Minibinder variants against a Schistosomatidae HORMA domain-containing protein

The surface covered by the binder lay mainly along one helix of the target, a HORMA domain-containing protein from Schistosomatidae. It mixed nonpolar and charged side chains and extended onto neighbouring strands and loops.

Target sequence: MQNRQVRLDVGNLISDFIESVIHLYLYERNVYPRASSTDFVIFGLHLKIFSNPEVKEYIFNCVESLRPQLSEISEFRIVIKSIPTDSSAESKPIESLVIRFDKLTEEFIQRDICFSVLQEYFATALIRLKMLDSTLPPLEFETTWEPWVRFSSSSYRNENPTMSWNLMSSDNDGDSRSGSIFPIKSFHTQDIQMQVFLLQY

Starting binder, a helical miniprotein of 78 residues: SEEEEDAAALATVPPEDRAEFERLLAELEQALKEKKYEEVQRLMDKIEEIFDRVSPPAARAMIKLLRAVVDKVKAERQ

Here is the predicted structure of the unmutated complex.
């Protein structure tokens, strides 16, 4: 009998979900070459993850920098930006996948996952993301991506100079233009309200 | 084995829910092939309602079946 108890908390589960979403979305939208991806099993699903060590580490570090602040964020965005052919033109957001959080408390984040159905909800969200190529035309040019984070409190500032993500202002950060919204999944439980949707600028 | 656990979990699903799930998967496969976005979303919502009324192990087993349908359609588009 193993004496060691390894508890996976809800925070680790949410972090694994966010990391999975990043890999899957970038794969489905061809931000990185698909040949650089390999199969990985998580949430009972076969997903594509990038095998390039620098890409994997960049994504991992992004998610690890979010983990201690999960109760303080209201949005995480995977923002896809065009790469202009004219070196004087600026790179612009063209699409993003948004994960929006509500009611995420520190008590819930530290809870043991054995009492949670989040795995099933996260699995269905990922399956819906795998369907994106059935519903959206491919992006026709070279793209890059960057993570954006919005905090629940407008007075919050992250002073960490090694952040792996871009800080969004509260409301209407200079990129609040109207765009098309494609709902992916909404989660409503007693402990968490969470939305995943695609935004096209 | 994982296969034995999945089969046992699926055996706990009432036959009516099992039949509805299988019908919805067939409709989903067709809607994905025809790229009917709104129909795909509607069918997914109905499938997830079944997941909410079955045990978590049964839902996990059904999610694997759902994934297999989606992957089949994606492979046929290659």
């Amino acid at each position: 009998m193993q004496n060691r108890q390894v508890r996976l908390d809800v925070g680790n589960l949410i972090s694994d979900f966010i990391e999975s979403v990043i890999h899957l979305y970038l794969y489905e939208r061809n931000v990185y070459p698909r040949a650089s991806s390999t199969d990985f099993v998580i949430f009972g699903l076969h997903l594509k993850i990038f095998s390039n060590p620098e890409v994997k580490e960049y994504i991992f570090n992004c998610v690890e920098s979010l983990r201690p602040q999960l109760s303080e964020i209201s949005e995480f965005r995977i923002v896809i930006k065009s790469i202009p052919t004219d070196s004087s033109a600026e790179s612009k957001p063209i699409e993003s996948l948004v994960i929006r959080f509500d009611k995420l408390t520190e008590e819930f984040i530290q809870r043991d996952i054995c009492f949670s159905v989040l795995q099933e909800y996260f699995a269905t969200a990922l399956i819906r993301l795998k369907m994106l190529d059935s519903t959206l035309p491919p992006l026709e040019f070279e793209t890059t991506w960057e993570p954006w984070v919005r905090f629940s409190s407008s007075s919050y500032r992250n002073e960490n100079p090694t952040m792996s993500w871009n800080l969004m202002s509260s409301d209407n950060d200079g990129d609040s233009r109207s765009g098309s919204i494609f709902p992916i999944k909404s989660f409503h439980t007693q402990d968490i309200q969470m939305q995943v949707f695609l935004l096209q600028y | 084995s994982e296969e034995e656990e999945d089969a046992a979990a699926l055996a706990t699903v009432p036959p009516e829910d099992r039949a509805e799930f299988e019908r919805l998967l067939a409709e989903l496969e067709q809607a994905l092939k025809e790229k009917k976005y709104e129909e795909v979303q509607r069918l997914m919502d109905k499938i997830e309602e079944i997941f909410d009324r079955v045990s978590p192990p049964a839902a996990r087993a059904m999610i694997k079946l759902l994934r297999a349908v989606v992957d089949k359609v994606k492979a046929e588009r290659q």

All structures and effects described here came from computational assessment of the interface, and none was measured in an experiment.

The first design changed P to D at position 56, in binder helix 4, where the proline only grazed target E120. Predicted binding was greatly reduced relative to the start. The variant could not be placed reliably on the target, so its contacts offered no explanation. An acid near E120 may have been repelled, or the proline may have helped shape the helix.

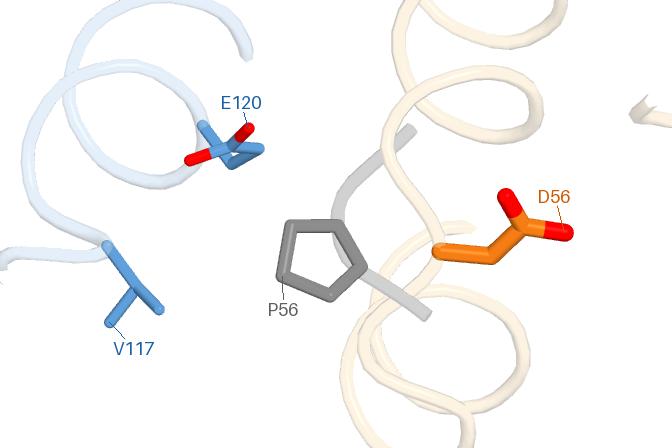
P to D at position 56, overlaid on the earlier pose near target V117 and E120, with the old side chain gray, the new one orange and target residues blue. The close-ups each come from a single predicted structure, whose polar contacts are dashed; some don't hold up in repeat predictions, and the text doesn't count them.

In the same helix, R to F at position 60 replaced an arginine that formed a salt bridge with target E120. The modelled interaction got stronger, and this design became the running best. The phenylalanine lay against target Q119 and E120, suggesting that covering their side-chain carbons with a ring was worth more than the charge pair.

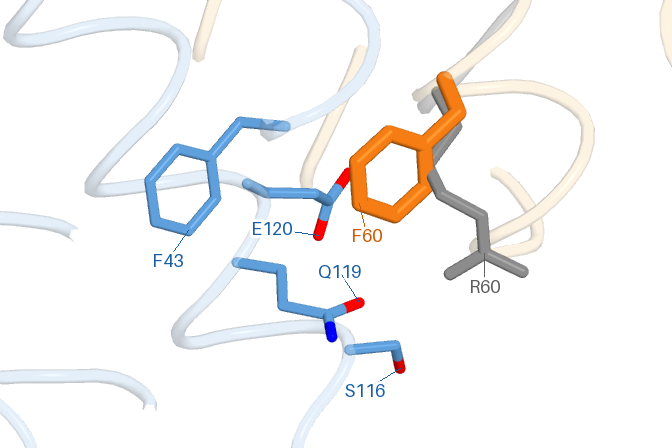
R to F at position 60, with target F43, S116, Q119 and E120.

F to Y at position 51 added a hydroxyl to a ring in binder helix 3 that rested on target T124. Predicted binding was essentially unchanged, and F51 was kept. The tyrosine hydrogen-bonded to T124, which perhaps only repaid the cost of taking the hydroxyl out of water.

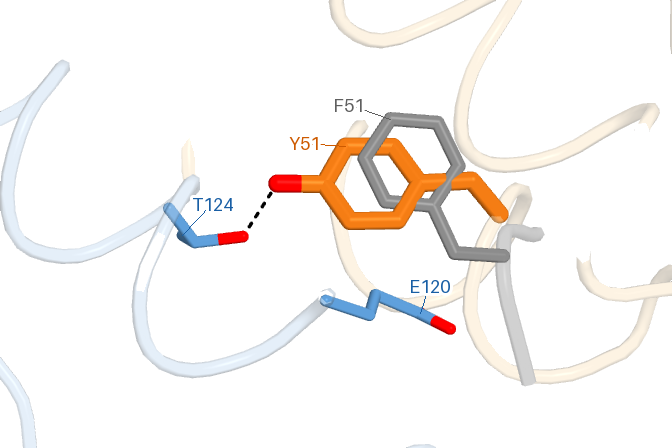
F to Y at position 51, with target E120 and T124.

Another design changed L to M at position 66, where the helix 4 leucine packed against target I127. The modelled interaction weakened. Methionine reached the same residue, so the contacts alone did not explain the loss, though the less flexible, branched leucine may have fitted more snugly.

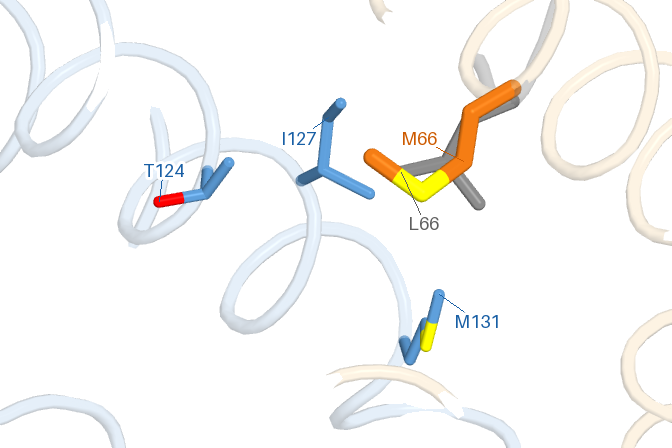
L to M at position 66, with target T124, I127 and M131.

D to W at position 52 replaced a helix 3 aspartate that made only marginal contact with target Y121. The result was a large reduction in predicted binding. Tryptophan packed against target V117 and Y121, so added contact was no guarantee of improvement. Its bulk may have disturbed the way the helix sat on the target.

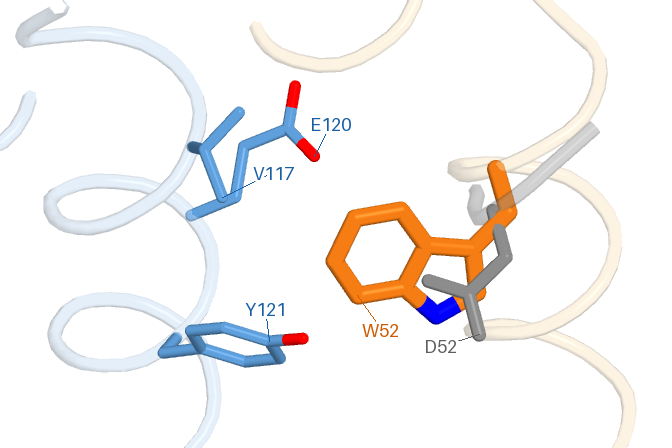
D to W at position 52, with target V117, E120 and Y121.

At the other end of helix 3, Y to K at position 37 replaced a tyrosine that touched target T135 and hydrogen-bonded to the backbone of target P183. Predicted binding improved, and K37 joined F60 in the running best. The lysine lay against target T135 and F182. Binder K35 and V40 gained contacts with target S134 and T135 respectively, while binder P56 lost one with target S116. Removing the ring may have let the binder settle closer at this end.

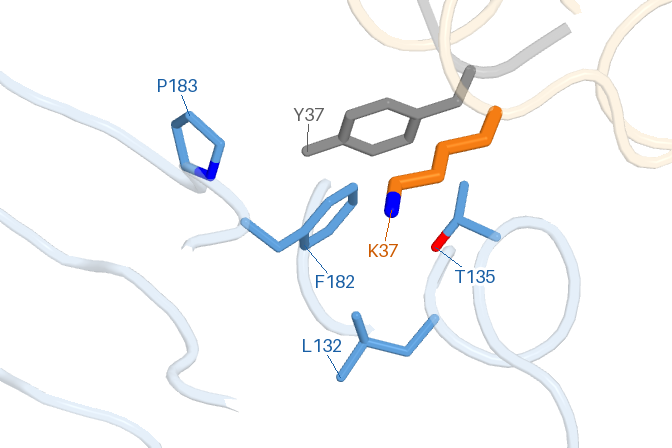
Y to K at position 37, with target L132, T135, F182 and P183.

The change of D to A at position 71 involved a helix 4 aspartate salt-bridged to target K130. Predicted binding was reduced. Alanine made no lasting contact with the target, and the missing charge pair was the likely cause.

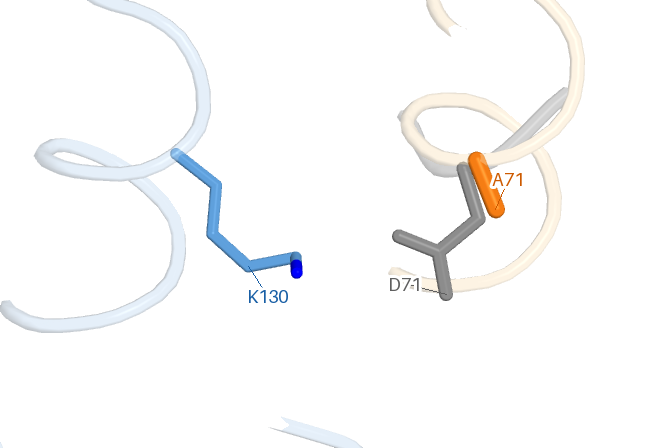
D to A at position 71, with target K130.

One turn along, K to E at position 74 reversed the charge of a lysine that paired with target E28 and D133, and that also touched target K130 and hydrogen-bonded to its backbone. This gave a weaker modelled interaction. The glutamate formed a salt bridge with K130 but sat close to the like-charged E28, and binder R77 lost its bridge to D133. This acidic patch appeared to prefer a positive partner.

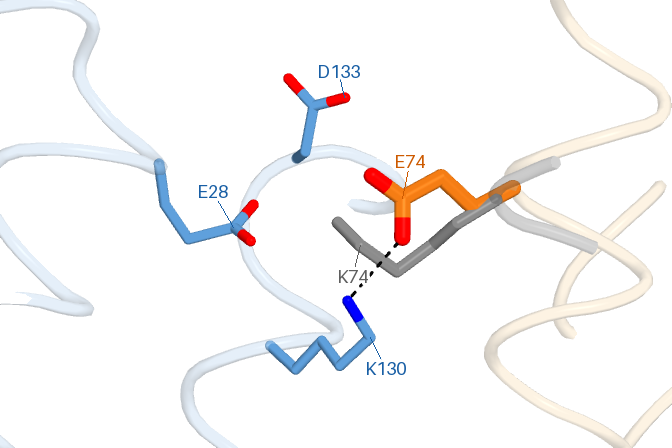
K to E at position 74, with target E28, K130 and D133.

F to Y at position 60 altered the ring that, in the running best, contacted target F115, Q119 and E120. The modelled interaction stayed about as strong, so F60 remained. Tyrosine kept the Q119 and E120 contacts and reached target F43 and G44, hydrogen-bonding to their backbones. The ring common to both residues probably mattered more than those extra bonds.

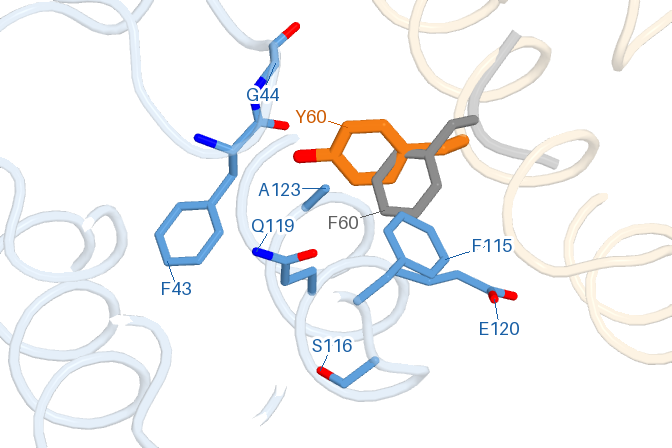
F to Y at position 60, with target F43, G44, F115, Q119 and E120.

At the binder's C terminus, Q to E at position 78 replaced a glutamine with no persistent target contact. Predicted binding held level, and the change was not carried forward. The glutamate found no partner either, as might be expected outside the interface.

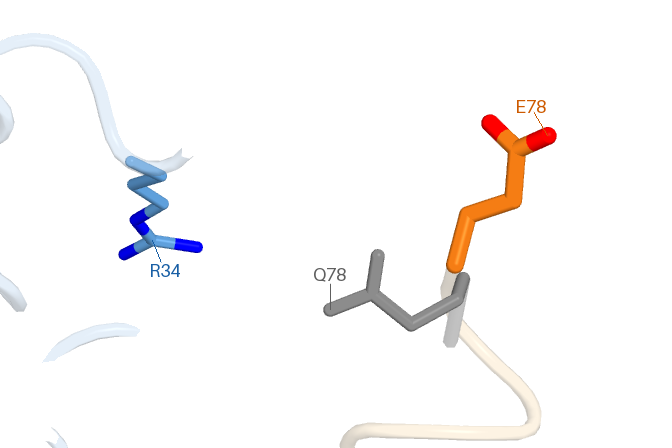
Q to E at position 78, with target R34.

I to N at position 63 exchanged a helix 4 isoleucine seated against target E120, A123 and T124. The modelled interaction became much weaker. Asparagine hydrogen-bonded to T124 and touched target I127, while binder F51 lost its contact with T124. The hydrogen bond probably could not compensate for placing a small polar amide in largely nonpolar packing.

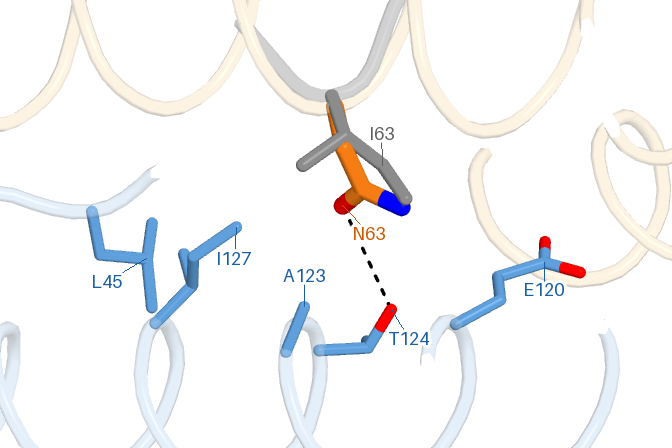
I to N at position 63, with target L45, E120, A123, T124 and I127.

In a binder loop, K to R at position 35 replaced a lysine that leaned on target S134. There was no appreciable change in predicted binding, and K35 stayed. Arginine kept that contact and added a hydrogen bond to the backbone of target D133, which may have been too exposed to contribute much.

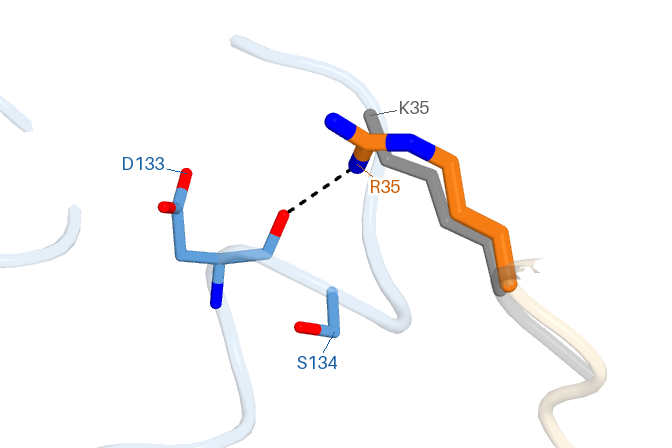
K to R at position 35, with target D133 and S134.

I to V at position 63 shortened the side chain lying against target E120, A123 and T124. Predicted binding was about the same, and isoleucine was retained. Valine only brushed those residues and target L45 and I127. Binder F51 shifted its contact from T124 to E120, and binder F60 reached target F43, so the neighbouring rings may have compensated for a smaller but still nonpolar residue.

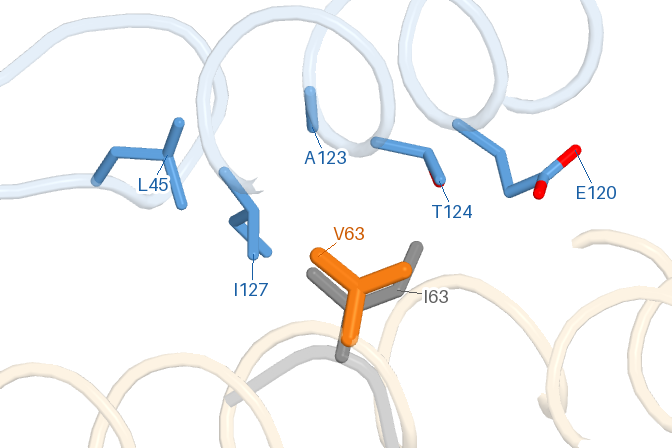
I to V at position 63, with target L45, E120, A123, T124 and I127.

One design combined L to Y at position 32, in helix 2, with R to D at position 67, in helix 4. The leucine had touched target M131 and S134, with a hydrogen bond from its own backbone to S134, and the arginine had lain against target L45 and H46. Together the changes strengthened the modelled interaction, and both entered the running best.

Binder Y32 packed against target M131, D133 and S134 and hydrogen-bonded to D133 and the backbone of target K130. Binder D67 still touched L45, hydrogen-bonded to the H46 backbone and formed a salt bridge with K130. Elsewhere, binder V40 moved from target T135 to M131 and binder M44 gained target I127, while binder K37 and E48 lost packing against target F182 and K185 respectively. The new polar bonds around K130 plausibly helped, but neither change was tried alone, so neither could be given the credit.

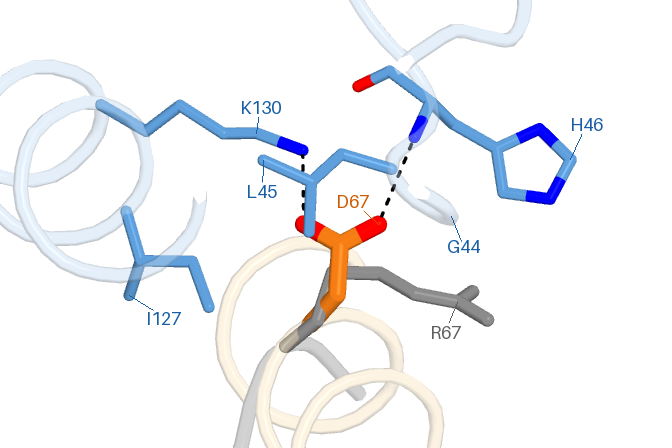
R to D at position 67, with target G44, L45, H46, I127 and K130.

I to Y at position 63 put a ring in place of the isoleucine, which still contacted target E120, A123 and T124. This left predicted binding roughly unchanged, and the change was not kept. Tyrosine packed against target L45, E120, A123 and I127 and hydrogen-bonded to the backbone of target F43, while binder M44 lost contact with I127. Unlike asparagine, it presumably supplied enough nonpolar surface to stand in for isoleucine.

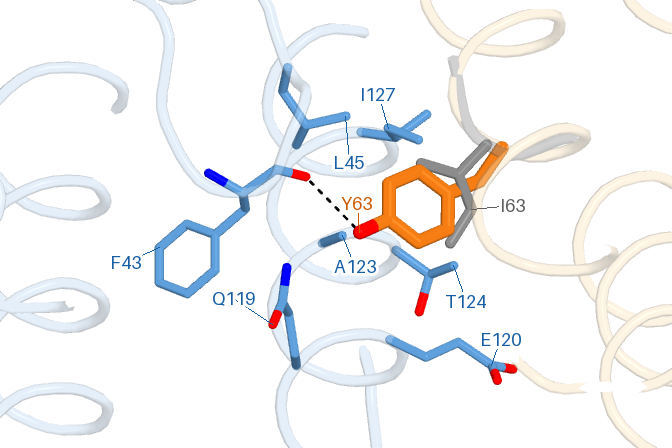
I to Y at position 63, with target F43, L45, E120, A123, T124 and I127.

The best design overall carried L to Y at position 32, Y to K at position 37, R to F at position 60 and R to D at position 67. Its predicted binding was greatly improved over the start, and its interface was modelled with confidence.

Final binder sequence: SEEEEDAAALATVPPEDRAEFERLLAELEQAYKEKKKEEVQRLMDKIEEIFDRVSPPAAFAMIKLLDAVVDKVKAERQ

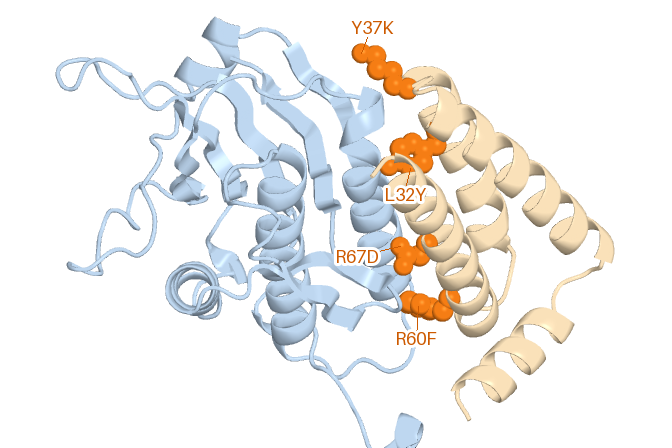
The whole final complex, with the target pale blue, the binder pale orange and the side chains that differ from the start as orange spheres.

The predictions favored a binder that laid nonpolar side chains from helices 3 and 4 along target A123, T124, I127 and M131. Binder V40, M44, F51, I63, L66 and V70 supplied that surface. Leucine was preferred to methionine at position 66, while position 63 accepted isoleucine, valine or tyrosine. Either phenylalanine or tyrosine served at positions 51 and 60, and a ring outperformed arginine at 60.

Around that core, the predictions favored complementary charges, with an acid at binder position 71 for target K130 and a lysine at 74 for target E28 and D133. They also favored lysine over tyrosine at binder position 37, and Y32 with D67 as a pair. Binder D45 and E48 paired with target R128, and E48 also with target K185, but neither position was varied. The binder changes to avoid were aspartate at 56, tryptophan at 52 and asparagine at 63 above all, followed by methionine at 66, loss of the charge at 71 and charge reversal at 74. An extra hydrogen bond alone was seldom enough to improve predicted binding.